Antibody substitutions against a bacterial cupin

An asparagine juts from a loop of the target, a bacterial cupin domain-containing protein, and meets both chains of the starting antibody Fv. Every structure here is predicted, and the binding verdicts are computed from those structures, not measured.

Target sequence: MNKYNISDFVRGWIVGGFEPTLFNTTDVEFAIQEFKKGDKEANHCHKIATEITVIVQGKALMKDMILNKGDIVKISPGEYTNFEALEDTTTAVIKLPGALNDKYLEE

Starting antibody: VH: QVQLQQSGAELVRPGTSVKISCKASGYTFTLRNAGWVKQRPGHGLEWIGDIDPRYLFANYNEKFKGKATLTADTSSSTAYMQLSSLTSEDSAVYFCATQSRFTYYWGQGTTLTVSS VL: DIQMTQSSSSFSVSLGDRTTITCKASEDLYEDVAWFQQKPGNAPRLLISGADILQTGVPSRFSGSGSGKDYTLSITSLQTEDVATYYCQQTDDSSRTFGGGTKLEIK

Folding the sequences together gives this model.
């Protein structure tokens, strides 16, 4: 087995259809993402992928829901969501499948 | 080594259709989008659209909806773009590109000339 | 669609000079901006992805920066081989829009 660090990857993206990656596939995308308090993501959706976001540490707001450590959100294809870190927050994100060019901002 | 080999130059009449091919090698075809870009002299680069070759899901620039149709054949590792109802405005160099989250590789370009 | 504007269509520069090329987005981006170099008769070449990630094999005199709506490509110590047209592209959403291009010329 080989040891890696999150810093070996771009913006926390570890598995998926990109380089660098630990496993090149489009069956899934996986990331560990770090946010500073106040960091935000704009409202967006995916048309193919289901996204699962786990709050590993910290506190966040997603579509008026406050999420604490251990909370999980499942986001269906076509469902719009956003994100704001209410404190320094770490998430684990899985997209199934890892569909390419599948992000759509609110029109 | 990633390579994208495009089909050769085309000279066609207005009102017809053309299909440009982009054969990929040096990577697993289903792990990257196949994108298409138009370049007319003096107009810069225009993104036409891309296709996910595994799910055959295509995104189009609104300007090219109805003009371009993107397809892919995973058995031959080849992406295709069909342009329909050709006019002189369609005369350009067309590039394919394979895209991932952080890298891009380009084909050599295909010159299309539409003349009466 | 997110529009990308490169306000200057061309620059005349001296060899060895520093130059910057700017690109402005119509909406805030989350740093998913690519920069391409294109020489006459050739396909474009990727220089920068993710606003500031220098691609393997690209000289270190190239760098990218920016956030929100404003992005720059910098070239220090211009060389003859850097004479080209430069394009930005947003890759923040599925529309993947290019800027109009900026041509560098030798004085």
């Amino acid at each position: 087995m080989n040891k890696y660090n999150i810093s070996d990857f771009v913006r926390g993206w570890i598995v998926g259809g990109f380089e660098p990656t630990l496993f090149n596939t489009t069956d899934v995308e996986f990331a560990i993402q770090e946010f500073k308090k106040g960091d935000k993501e704009a409202n967006h959706c995916h048309k193919i992928a289901t996204e699962i976001t786990v709050i590993v540490q910290g506190k966040a707001l997603m579509k008026d829901m406050i999420l604490n450590k251990g909370d999980i959100v499942k986001i269906s294809p076509g469902e719009y969501t956003n994100f704001e870190a209410l404190e320094d927050t770490t998430t684990a994100v899985i997209k199934l499948p890892g569909a390419l060019n599948d992000k759509y901002l609110e029109e | 080594q990633v390579q994208l080999q495009q089909s050769g130059a085309e000279l066609v009449r207005p009102g017809t259709s053309v299909k440009i091919s982009c054969k990929a090698s040096g990577y697993t075809f289903t792990l990257r989008n196949a994108g298409w870009v138009k370049q007319r002299p003096g107009h810069g680069l225009e993104w036409i659209g891309d296709i996910d070759p595994r799910y055959l899901f295509a995104n189009y620039n609104e300007k090219f909806k109805g003009k371009a149709t993107l397809t892919a054949d995973t058995s031959s590792s080849t992406a295709y773009m069909q342009l329909s109802s050709l006019t002189s405005e369609d005369s350009a160099v067309y590039f394919c590109a394979t895209q991932s989250r952080f890298t891009y590789y380009w084909g050599q370009g295909t010159t299309l000339t539409v003349s009466s | 669609d997110i529009q990308m504007t490169q306000s200057s269509s061309s620059f005349s520069v001296s060899l060895g000079d520093r130059t910057t090329i700017t690109c402005k987005a119509s909406e805030d981006l989350y740093e998913d901006v690519a920069w391409f170099q294109q020489k006459p008769g050739n396909a474009p070449r990727l220089l920068i992805s993710g606003a500031d990630i220098l691609q393997t094999g690209v000289p270190s005199r190239f760098s990218g920066s920016g956030s929100g709506k404003d992005y720059t490509l910098s070239i220090t110590s211009l060389q003859t081989e850097d004479v080209a047209t430069y394009y930005c592209q947003q890759t923040d959403d599925s529309s993947r829009t290019f800027g109009g291009g900026t041509k560098l010329e030798i004085k």

That asparagine is N101. Target residues carry no prefix, while H: and L: mark the antibody's heavy and light chains, each numbered sequentially. Each step alters the running best, initially the starting antibody, and is compared with it.

1. Can you tell me whether H:D50->Y improves or worsens binding to the target? It is predicted to worsen it greatly. In CDR-H2, the aspartate hydrogen-bonds to N101 and rests against it, whereas the tyrosine variant has no reliable placement. The ring probably crowds a spot suited to a short polar group.

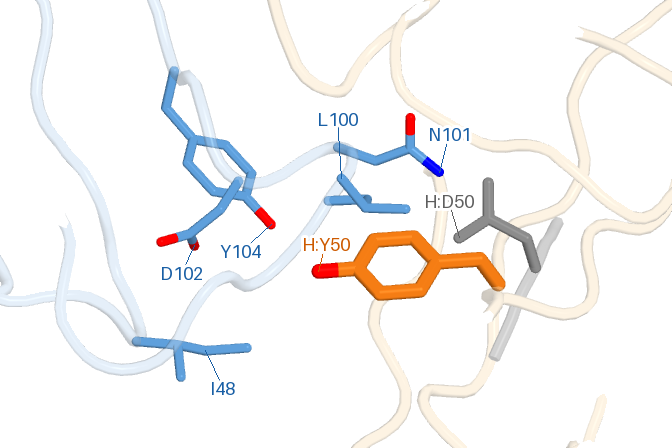
H:D50->Y near target L100, N101 and Y104, with the old side chain gray, the new one orange and target residues blue. These views use one predicted model apiece and draw its polar contacts as dashes; the text follows the consensus of the predictions, so the two can differ.

2. Do H:D50->S and H:R54->Y compromise recognition of the target? Yes, predicted recognition is severely compromised. These CDR-H2 changes remove the carboxylate that bonds to N101 and the arginine that bonds to T26 and pairs with D27. No trustworthy binding mode emerges, and neither change can be blamed alone.

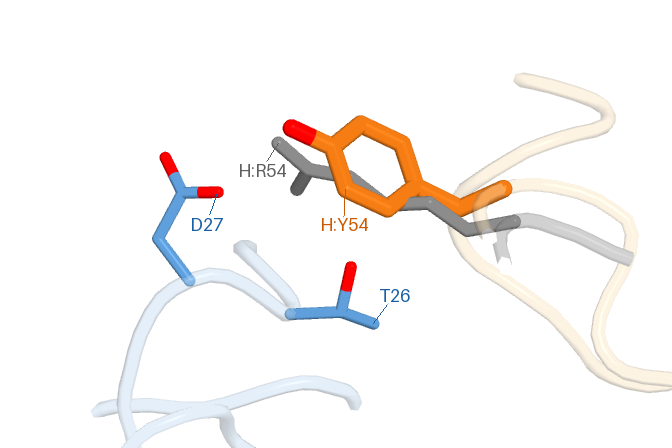
H:R54->Y near target T26 and D27, with the variant laid onto the earlier design's pose.

3. I wonder if you could help me understand the effect of L:D52->L on recognition. Predicted recognition looks essentially the same. The CDR-L2 aspartate only grazes R11, and leucine makes no lasting contact, so little seems at stake in this design. The aspartate stays.

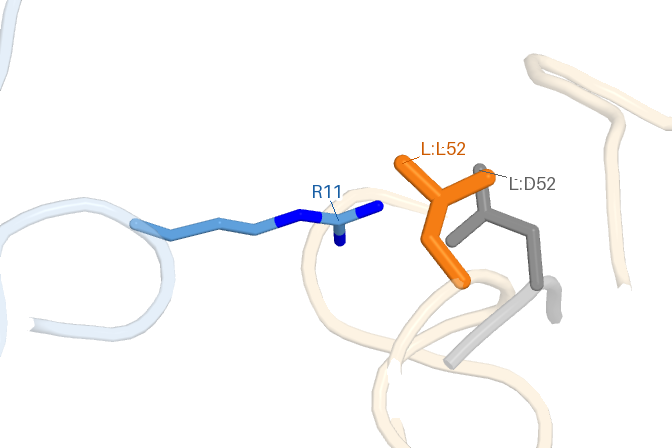
L:D52->L near target R11.

4. Can you tell me whether H:S100->V with H:F102->L improves or worsens binding? The pair worsens predicted binding sharply. Both original CDR-H3 residues lie against F18, and the phenylalanine also meets V10. The variant cannot be placed with confidence. A branched valine or the loss of the ring could each disturb this fit.

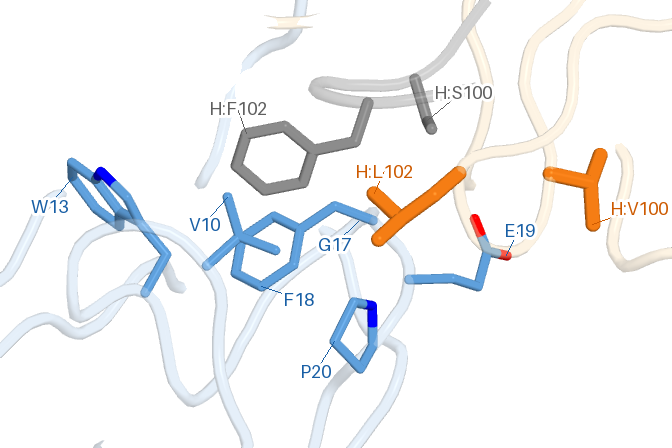
H:S100->V and H:F102->L near target V10, W13 and F18, with the variant laid onto the earlier design's pose.

5. Does H:S100->N compromise recognition? No, predicted recognition improves. Asparagine keeps the serine's contact with F18 and adds a hydrogen bond to E19, so its longer polar side chain seems to suit this boundary between a ring and an acid. It joins the running best.

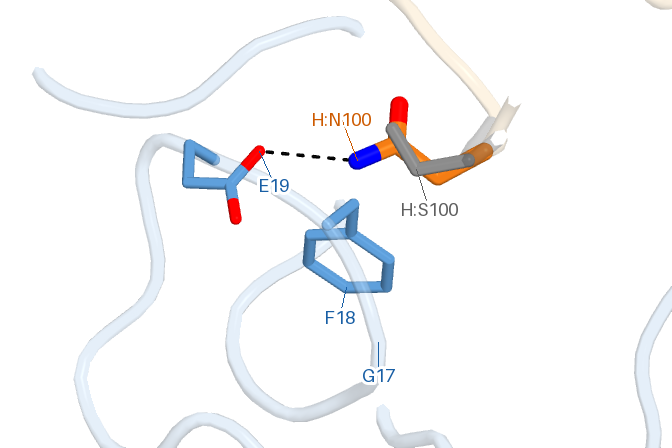
H:S100->N near target G17, F18 and E19.

6. What effect do H:T30->I and H:R32->I have on recognition? In the prediction, it suffers badly. Within CDR-H1, the threonine merely brushes T26, but the arginine forms a salt bridge with E19. The variant finds no dependable pose. Losing the charge pair is a plausible cause, though it is not isolated here.

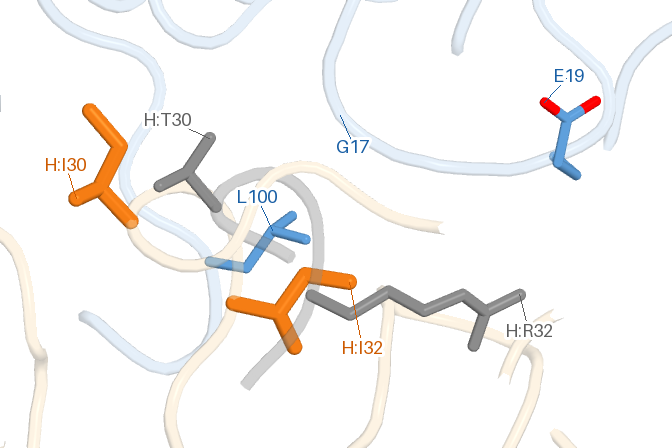
H:T30->I and H:R32->I near target G17, E19 and L100.

7. Does H:Y55->E improve or worsen binding? Neither; it is predicted to be neutral. The CDR-H2 tyrosine leans on P97 and A99, while glutamate touches I48 instead. A hydrogen bond to the L100 backbone passes from H:D52 to H:N33. These exchanges may balance out, and the tyrosine stays.

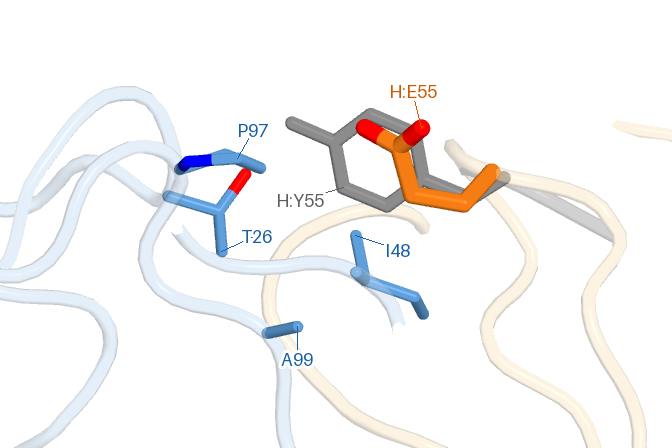
H:Y55->E near target I48, P97 and A99.

8. Do H:F102->W and L:S94->A compromise recognition? No, modelled recognition improves. Phenylalanine contacts V10, W13 and F18, while the larger tryptophan meets V10 and R11. In CDR-L3, alanine preserves the serine's contact with Y104 and its hydrogen bonds to N101 and K103, which use the antibody's backbone and need no hydroxyl. L:D92 also gains contact with L105. Both substitutions are kept, with the credit undivided.

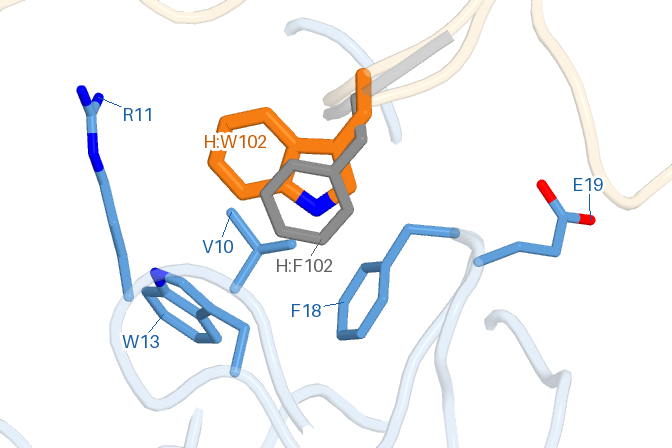
H:F102->W near target V10, R11, W13 and F18.

9. Can you help me understand how H:Y55->L affects recognition? Recognition is expected to improve. Leucine gives up the tyrosine's contact with P97 and its current hydrogen bond to the T26 backbone, but still touches A99. Meanwhile H:D52 settles against L100, and H:W102 against W13. The gain may come from this wider adjustment, and leucine is carried forward.

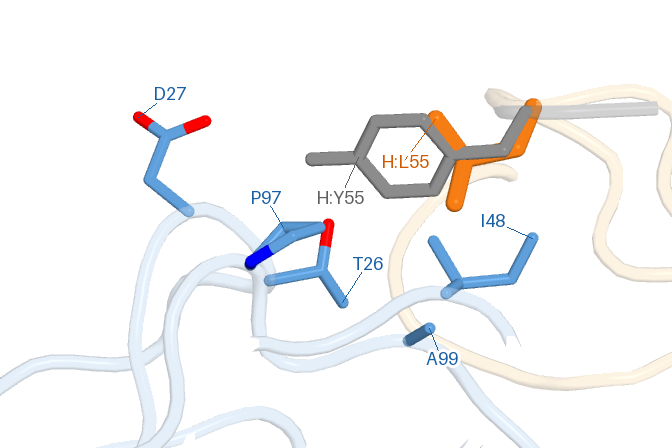
H:Y55->L near target T26, P97 and A99.

10. Can you tell me whether H:R101->S with L:D32->G improves or worsens binding? Predicted binding is far worse. The CDR-H3 arginine lies against W13 and F18 and pairs with E29, despite the like charge of K95 nearby. Serine only skims G17 and F18. In CDR-L1, glycine forfeits the aspartate's salt bridge to R11. Either loss could matter, and a new pairing of L:E31 with K103 does not make up for them.

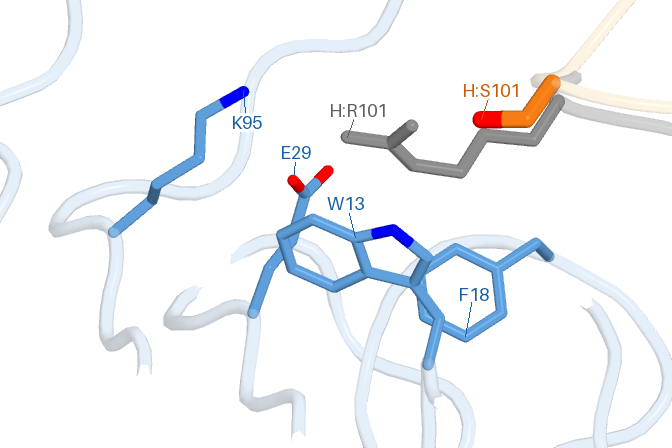
H:R101->S near target W13, F18, E29 and K95.

11. Do H:L31->K and L:D92->L compromise recognition? Yes, computed recognition is compromised. The CDR-H1 leucine rests on N24 and T25, whereas lysine hydrogen-bonds to N24 and touches T26. In CDR-L3, the new leucine keeps the contact with L105 but loses the aspartate's salt bridge to K103. That loss may outweigh the new bonds, though the lysine could also carry a cost.

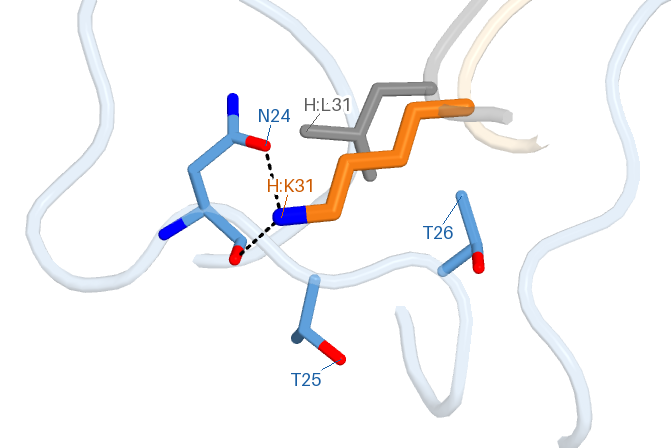
H:L31->K near target N24, T25 and T26.

12. I wonder how H:F57->Y and H:R101->L affect recognition. It suffers heavily in the model. In CDR-H2, tyrosine retains the contact with I48 and adds A99. Leucine at H:101 keeps F18 but loses W13 and the salt bridge to E29. Together with step 10, this suggests that the arginine's length and charge matter, although it is never replaced alone.

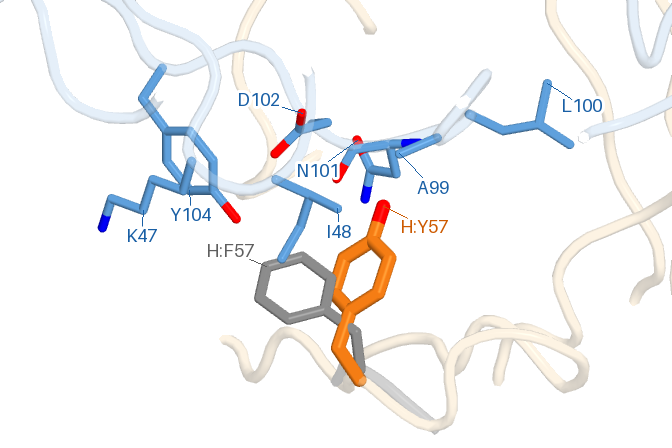
H:F57->Y near target K47, I48 and A99.

13. Does H:R32->P improve or worsen binding? It is predicted to worsen it. The salt bridge to E19 disappears, and proline hardly reaches L100. Its neighbors shift too: H:L31 leaves N24 and T25, and H:N33 leaves L100, while H:F29 and H:T30 take up N24. Proline probably reshapes CDR-H1 as well as removing a useful charge.

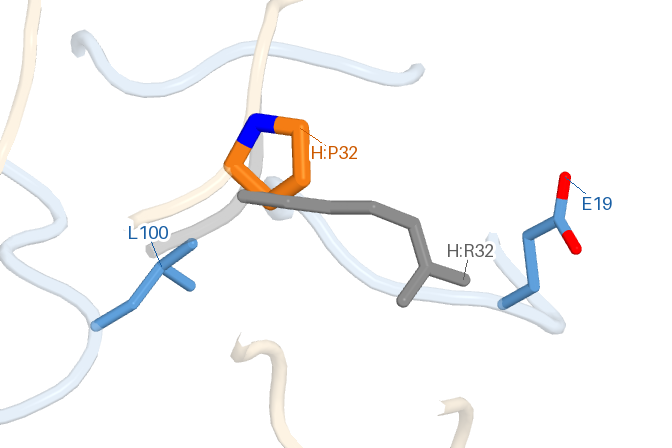
H:R32->P near target E19 and L100.

14. Does H:L31->F compromise recognition? No, predicted recognition is essentially unaffected. The ring covers N24 and T25, as leucine does, and extends to T26. This polar patch seems to offer little reward for extra hydrophobic bulk, and leucine stays.

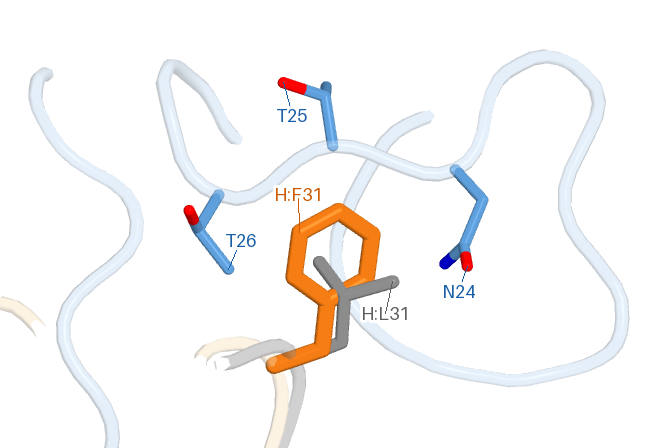
H:L31->F near target N24, T25 and T26.

15. What does H:Q99->F do to recognition? Predicted recognition improves. The CDR-H3 glutamine has no persistent contact, but phenylalanine lies against N101, and H:N100 now reaches L100. The ring plausibly fills spare room beside the target loop. H:D52 lets go of L100 and H:L55 moves from A99 to I48, but these shifts also occur in steps 10, 11 and 14, so they explain little. Phenylalanine enters the running best.

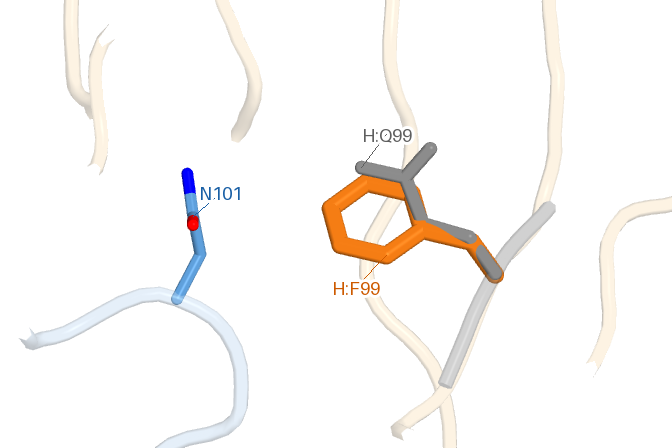
H:Q99->F near target N101.

16. Can you tell me whether H:L55->F improves or worsens binding? Neither; the prediction looks neutral. Leucine's contact with I48 gives way to the ring's contact with P97, apparently an even trade between nonpolar surfaces. Leucine is retained.

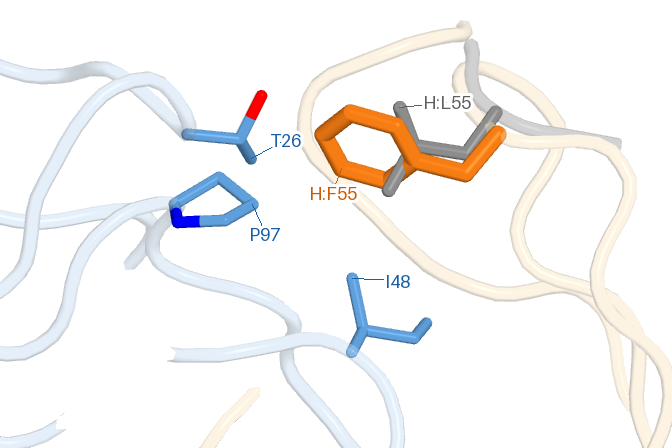
H:L55->F near target I48 and P97.

17. Does H:R54->H compromise recognition? No, modelled recognition is about the same. By now the arginine only brushes T26 and D27, and histidine does likewise. The starting salt bridge has already faded, which probably explains the tolerance. Arginine stays.

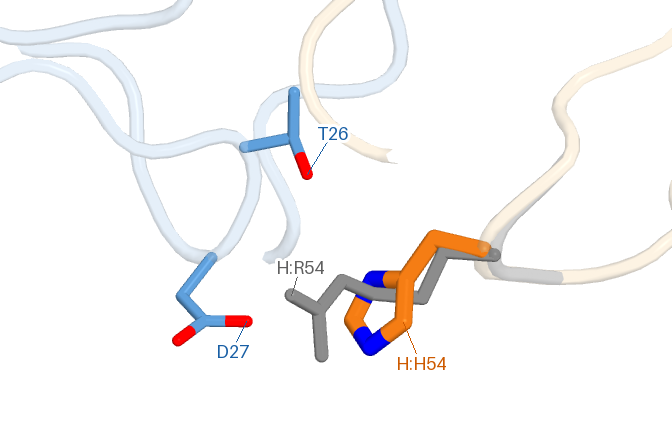
H:R54->H near target T26 and D27.

18. I wonder if you could explain the effect of H:T103->F on recognition. Recognition is predicted to suffer. The CDR-H3 threonine makes only glancing contact with E19, and phenylalanine has no steady partner on the target. These contacts do not explain the decline, and threonine is kept.

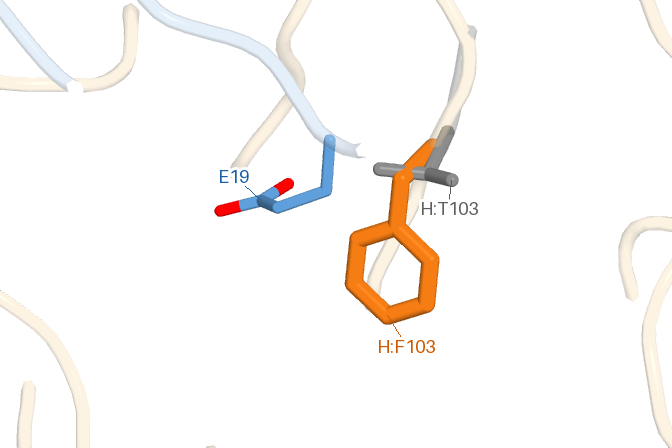
H:T103->F near target E19.

The best design overall comes from step 15 and carries H:Y55->L, H:Q99->F, H:S100->N, H:F102->W and L:S94->A. Its interface is modelled with confidence, and its predicted binding is far better than that of the starting antibody.

Final antibody: VH: QVQLQQSGAELVRPGTSVKISCKASGYTFTLRNAGWVKQRPGHGLEWIGDIDPRLLFANYNEKFKGKATLTADTSSSTAYMQLSSLTSEDSAVYFCATFNRWTYYWGQGTTLTVSS VL: DIQMTQSSSSFSVSLGDRTTITCKASEDLYEDVAWFQQKPGNAPRLLISGADILQTGVPSRFSGSGSGKDYTLSITSLQTEDVATYYCQQTDDASRTFGGGTKLEIK

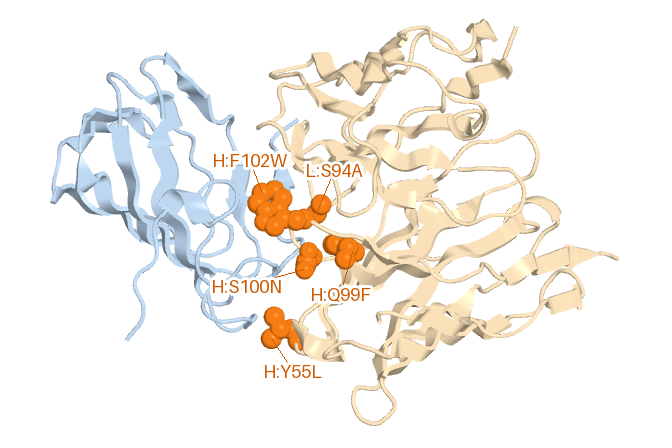
The final complex, with the target pale blue, the antibody pale orange and side chains that differ from the start shown as orange spheres.

What does this target want from a binder? Around N101, the predictions favor a short acid at H:50, hydrogen bonds from H:N59 and L:R96, and an aromatic ring at H:99. A small residue suffices at L:94, where the backbone does the bonding.

On the surface formed by V10, W13 and F18, they favor asparagine at H:100 to reach E19, arginine at H:101 to reach E29, and tryptophan at H:102, though evidence for the last two comes from paired changes. Light-chain acids complement the target's positive charges, with L:E31 and L:D52 at R11 and L:D92 at K103. Leucine or phenylalanine suits H:31 and H:55 about equally, and H:54 tolerates histidine once its salt bridge has faded.

The predictions argue against tyrosine at H:50, proline at H:32 and phenylalanine at H:103. They also discourage stripping away salt bridges, since every variant that replaces an actively paired residue with an uncharged one fares worse.